# Mutational analysis of a minibinder against RelE

A tyrosine on an exposed β-strand marks the binding site on the addiction module toxin RelE from Bacillota, offering its backbone for hydrogen bonding and its ring for packing. Here a 76-residue minibinder is mutated against this site, and each mutant is compared with the incumbent, the best design so far. Every structure is a prediction, and every binding outcome is inferred from those predictions without measurement.

Target sequence: MAYKVFYDSRAVDDLAKIDNSSKRIILKTISRVAENPLSRAEGGYGWPLGNKSGRDLTNLLKIKMRGLGYRVVYQLKRTEESMEIIVIGVRADEEVYRLAYERILNNK

Starting binder: ELKLKDLKAIAAPSEVEGKAEYLVFFLYKDKDGRIRGPEPATLTFPKKPKSMSEEEFKKIVDKAVEELAKEFVKEQ

The two are predicted to dock like this:
Amino acid sequence: MAYKVFYDSRAVDDLAKIDNSSKRIILKTISRVAENPLSRAEGGYGWPLGNKSGRDLTNLLKIKMRGLGYRVVYQLKRTEESMEIIVIGVRADEEVYRLAYERILNNK
Amino acid sequence: ELKLKDLKAIAAPSEVEGKAEYLVFFLYKDKDGRIRGPEPATLTFPKKPKSMSEEEFKKIVDKAVEELAKEFVKEQ
Repeated sequence: MAYKVFYDSRAVDDLAKIDNSSKRIILKTISRVAENPLSRAEGGYGWPLGNKSGRDLTNLLKIKMRGLGYRVVYQLKRTEESMEIIVIGVRADEEVYRLAYERILNNK
Repeated sequence: ELKLKDLKAIAAPSEVEGKAEYLVFFLYKDKDGRIRGPEPATLTFPKKPKSMSEEEFKKIVDKAVEELAKEFVKEQ
């Protein structure tokens, strides 16, 4: 059963900056991950972030997209069976993780 | 109630032999103000005629995406 997908408004802004070819691939991948967004250890597609550079990202997972270099970070909400897309970024791992952390702290 | 202003459509070409096929993804704001999606849909066109400019063809595609978005709003 697919999880519902929600977007942080800033992640929608992230998408707006990306070329249409890449947008298509990113959105198709998000749809596929939503079919099983649990962690890899739980049989899902998600890669847990854990603690990164002194930032607590333990409730966040990422989607790896081979060949594109983009990262998608989402928060998994098990009781709601939903996932919230927090960051969609071109690969600079530290920057993507920093943005995810900041957005979680400032999420309304 | 979903309104057209609360809808974002992202259209991108897909590879289908002999045709121009576009995967359209809708992101929309639900009644609680949360942004959801993507909701995929497909538009298929005949191959662009050689006499037509790329700009002209894009306008046709953009119009079709707009009409599909209107249908999506009605269904919600």

In the starting model, I35 and G37 on the binder's third strand form backbone hydrogen bonds with that tyrosine, Y7, and with target V5. The binder's first two strands lie against a target helix bearing K23, R24, L27 and K28.

## R34V

R34V, on the binder's third strand, ranks worse than the starting design. The arginine rests against target F6 and forms a salt bridge with E80, despite the like charge of target K77 nearby. With valine, the binder cannot be placed reliably, which suggests that the reach or charge of arginine matters.

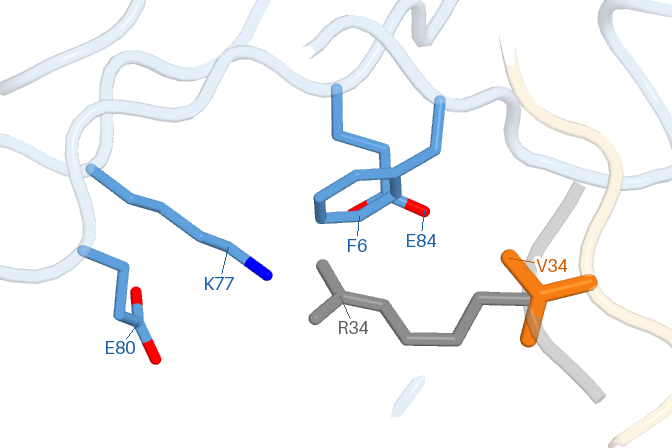
R34V beside target F6, K77, E80 and E84, with the old side chain in gray, the new one in orange and target residues in blue. The close-ups each come from a single predicted structure, whose polar contacts are dashed; some don't hold up in repeat predictions, and the text doesn't count them.

## R34E

Predicted affinity decreases with R34E, and again no dependable binding pose emerges. Glutamate might complement target K77, but it cannot replace the salt bridge to E80. Loss of that pairing plausibly accounts for both substitutions, and R34 stays.

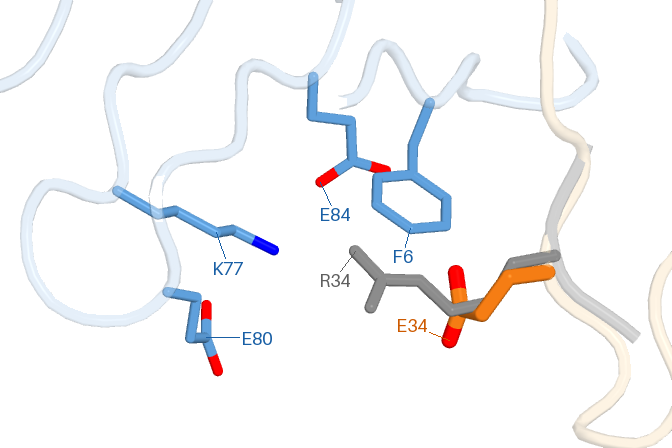
R34E with target F6, K77, E80 and E84.

## P38G

P38G, in the loop after the third strand, ranks better and becomes the incumbent. Proline lies against target L27, whereas glycine makes no lasting contact. Binder P40 now meets target S31, while binder I10 leaves K23, F25 leaves K28, and G37 loses a hydrogen bond to Y7. These exchanges do not readily explain the gain, though a more flexible loop may let the sheet settle more favorably.

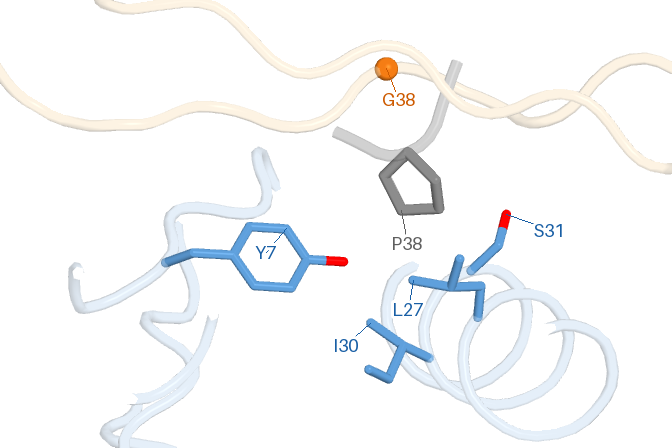
P38G near target Y7, L27, I30 and S31.

## D30S and R36K

Together, D30S and R36K leave the ranking essentially unchanged, and neither is kept. On the second strand, serine only grazes target F6, as aspartate does. On the third, lysine preserves both the charge of arginine and its packing against target K4 and F6.

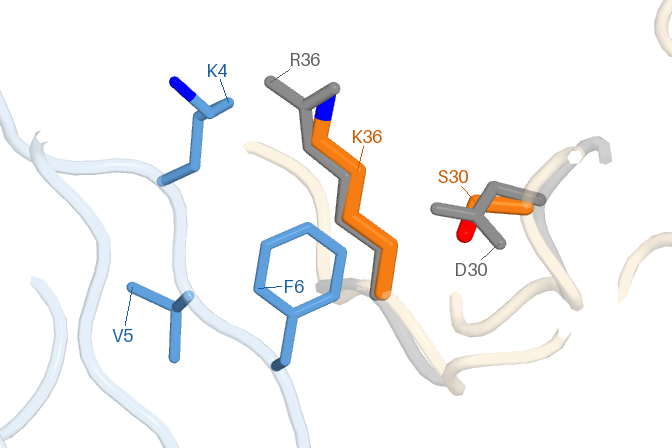
R36K and D30S with target K4, V5 and F6.

## V16G

The V16G mutant ranks level with the incumbent and is set aside. Neither residue at this first-strand position engages the target consistently, so removing the side chain appears to cost the interface little.

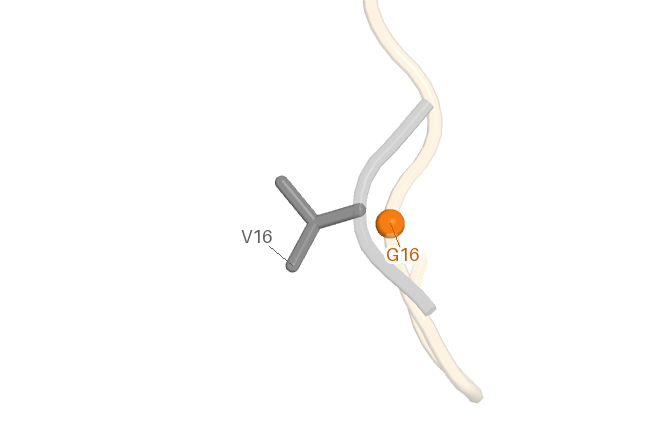
V16G, with no target residue close enough to be drawn.

## G37A

G37A decreases predicted affinity. Alanine adds packing against target Y7, and binder I10 regains target K23, but the backbone hydrogen bond to target V5 disappears. The added methyl group probably disturbs the pairing of the two strands, so glycine is retained.

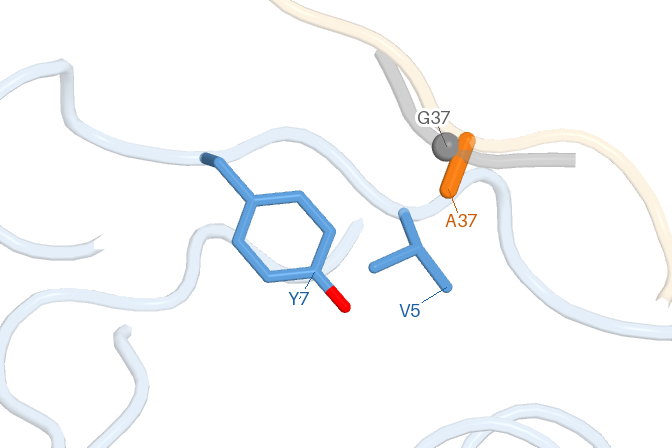
G37A beside target V5 and Y7.

## P40T

The loop mutation P40T makes no appreciable difference to the ranking and is not adopted. Threonine gives up the contact of proline with target S31, and binder R36 comes near the like charge of target K4. The S31 contact therefore seems dispensable.

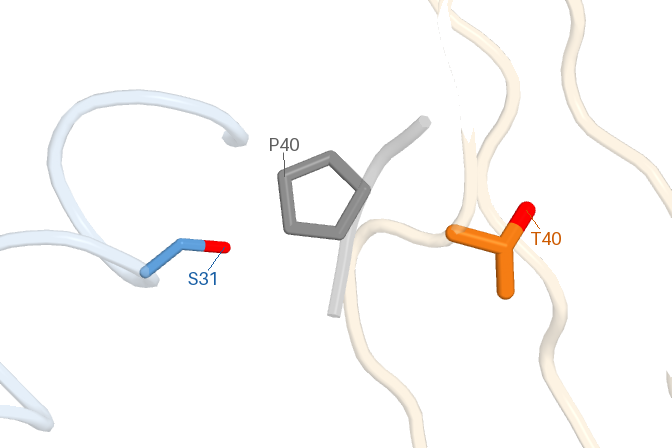
P40T near target S31.

## F25W

Predicted affinity holds steady with F25W, on the second strand. Phenylalanine contacts target L27, and the larger indole also reaches R24 and K28. The wider footprint brings no evident benefit, and the incumbent stands.

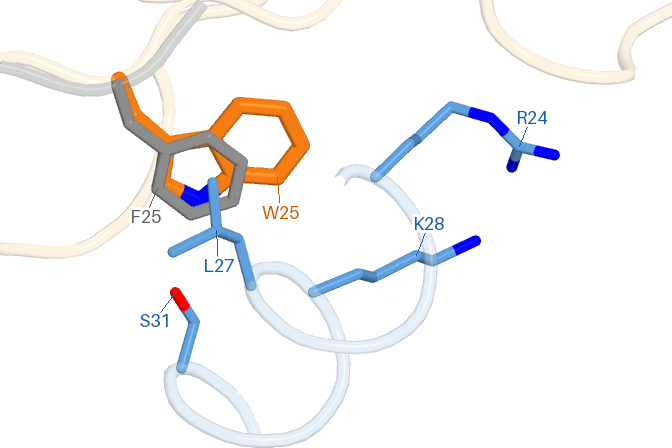
F25W with target R24, L27, K28 and S31.

## R34V in the P38G background

Made in the design carrying P38G, R34V ranks far worse. The packing on target F6 and the salt bridge to E80 give way to a complex that cannot be modelled with confidence. The altered loop apparently does nothing to relieve the dependence on arginine, which remains.

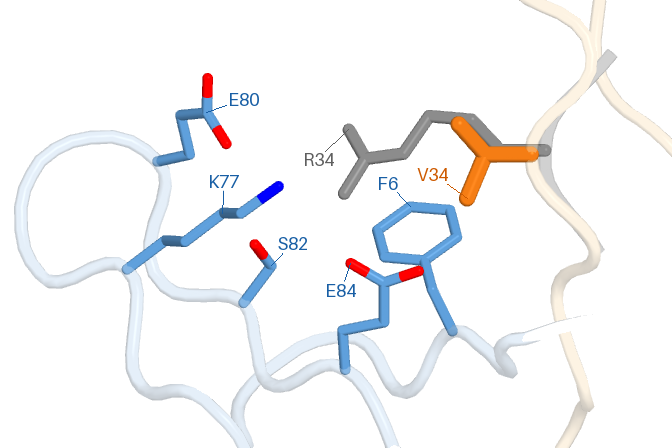
R34V with target F6, K77, E80, S82 and E84.

## A12V

A12V, on the binder's first strand, increases predicted affinity and is carried forward. Alanine reaches only target R24, whereas valine also meets N20 and K23. Lysine and arginine have long hydrocarbon stems beneath their charged tips, and a small branched side chain probably fits well against them.

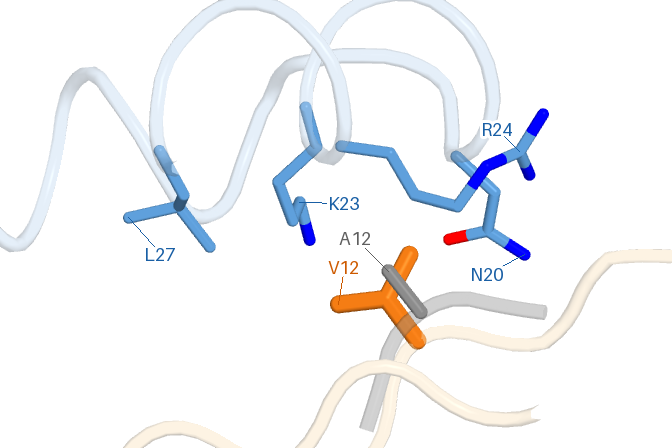
A12V against target N20, K23, R24 and L27.

## F25L

With F25L the design ranks better, giving a new incumbent. In this comparison, phenylalanine and leucine both contact target Y7 and L27, so the partners alone do not explain the result. Since tryptophan offers no advantage, a flexible aliphatic shape may suit this spot better than a flat ring.

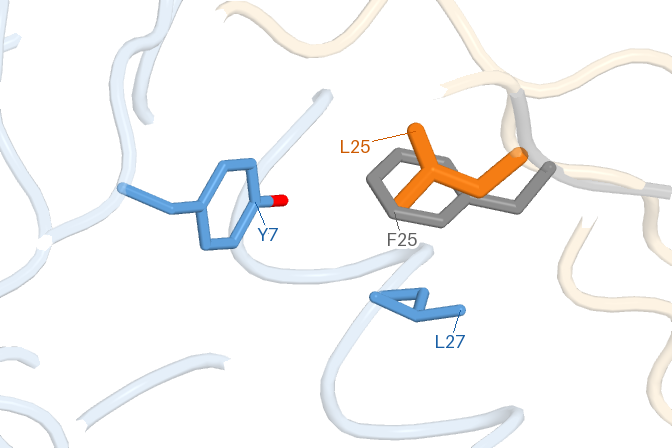
F25L beside target Y7 and L27.

## L23A

L23A, on the second strand, ranks worse and is discarded. Leucine spans target R24, L27 and K28, while alanine merely brushes K28. Truncation likely removes useful nonpolar packing across the helix.

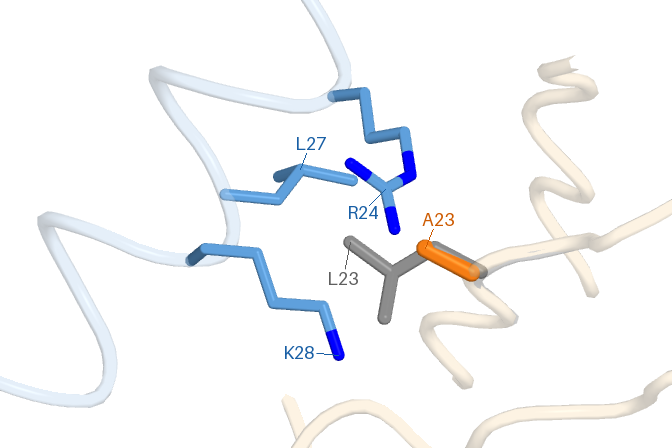
L23A with target R24, L27 and K28.

## F45L

F45L leaves predicted affinity about where it was and is not retained. This fourth-strand position has no persistent target contact with either side chain. Binder L23 loses touch with target L27, without an evident penalty.

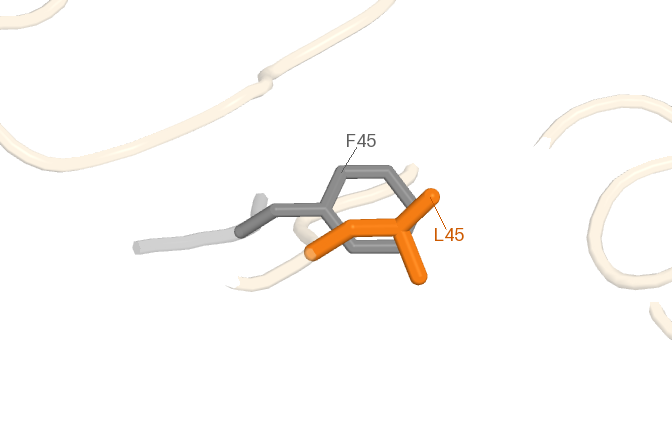
F45L, with no target residue near enough to be shown.

## L23F

Modelled affinity decreases with L23F. The ring keeps target L27 and K28 but loses the contact that leucine makes with R24. Read alongside L23A, this suggests that the position needs a shape able to reach R24, which bulk alone does not supply. Leucine stays.

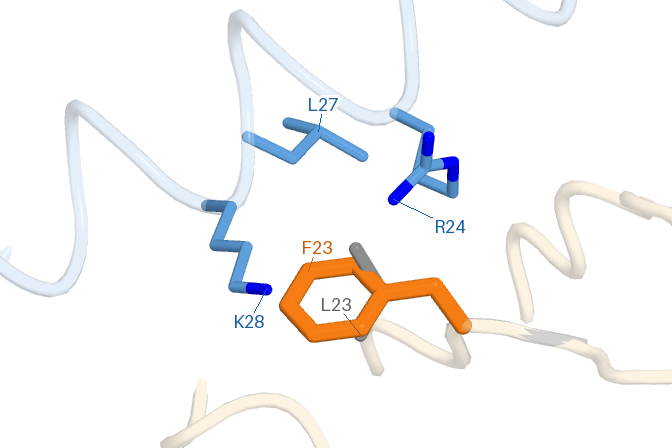
L23F against target R24, L27 and K28.

## V12L

The binder mutation V12L ranks worse, so valine is kept. Leucine still contacts target N20, K23 and R24, and adds a backbone hydrogen bond to R24. Elsewhere, however, binder P13, L23 and L25 lose target N20, L27 and Y7, respectively. Alanine thus seems too small, while leucine may be large enough to displace its neighbors.

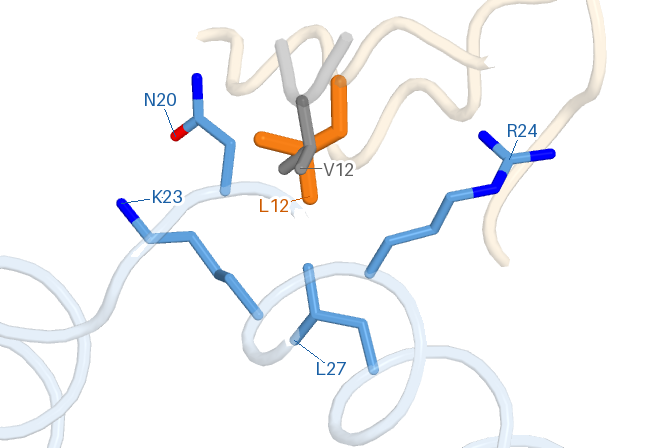
V12L with target N20, K23, R24 and L27.

## E39K and V65I

Predicted affinity increases when E39K and V65I are combined, and both join the incumbent. Loop residue 39 only skims target S31 before and after, and residue 65, in the binder's helix, has no stable target contact in either form. The contacts leave the gain unexplained, and neither mutation can be credited alone.

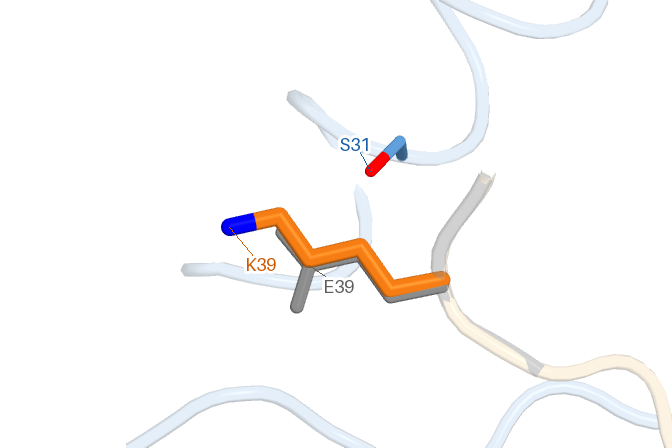
E39K near target S31.

## R36V

R36V ranks on a par with the incumbent, which is retained. Valine lies against target K4 and F6 just as arginine does, suggesting that this third-strand position provides packing without needing a positive charge.

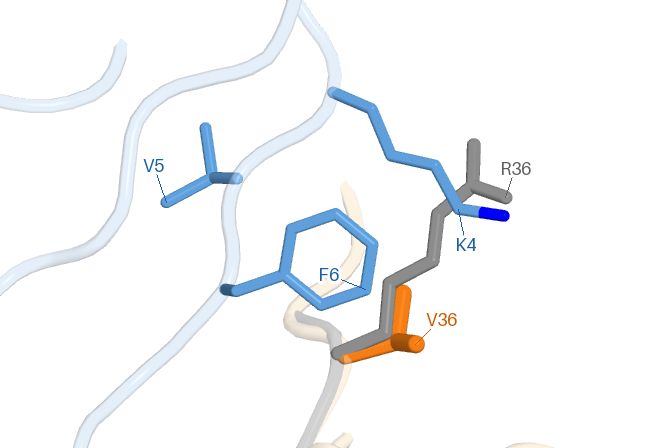
R36V beside target K4, V5 and F6.

## The resulting design

The best design carries A12V, F25L, P38G, E39K and V65I. It ranks far better than the start, and its interface is predicted with confidence.

Final binder: ELKLKDLKAIAVPSEVEGKAEYLVLFLYKDKDGRIRGGKPATLTFPKKPKSMSEEEFKKIVDKAIEELAKEFVKEQ

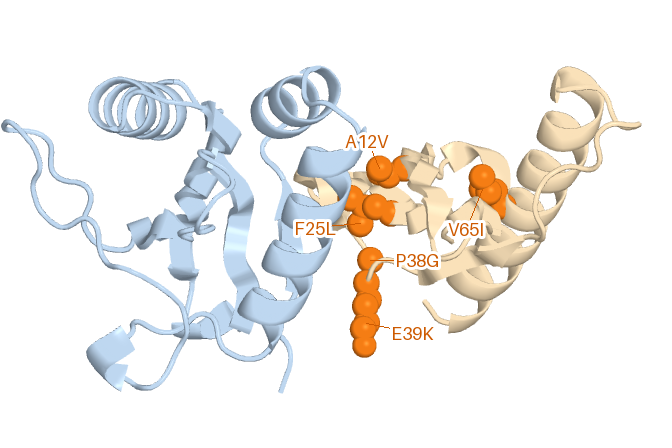
The whole final complex, with the target in pale blue, the binder in pale orange and side chains that differ from the start as orange spheres.

## What RelE asks of a binder

The predictions favor a binder strand that pairs with the target's, with I35 hydrogen bonded to target Y7 and a glycine at position 37 bonded to target V5. They also favor arginine at binder position 34, where it can both lie against target F6 and pair with E80. Binder position 36 is more permissive, accepting arginine, lysine or valine.

Against the target helix, the models prefer aliphatic side chains of moderate size: valine at binder position 12 and leucine at 23 and 25. In the final model, binder S14 and E21 add a hydrogen bond and a salt bridge to target R24, and binder L27 covers target Y7 and V12, although no mutant tests these positions. Glycine is preferred to proline at binder position 38.

The changes predicted to weaken binding are valine or glutamate at binder position 34, alanine at 37, alanine or phenylalanine at 23, and leucine in place of valine at 12. A new local contact is best avoided when it costs strand pairing or the packing of neighboring residues.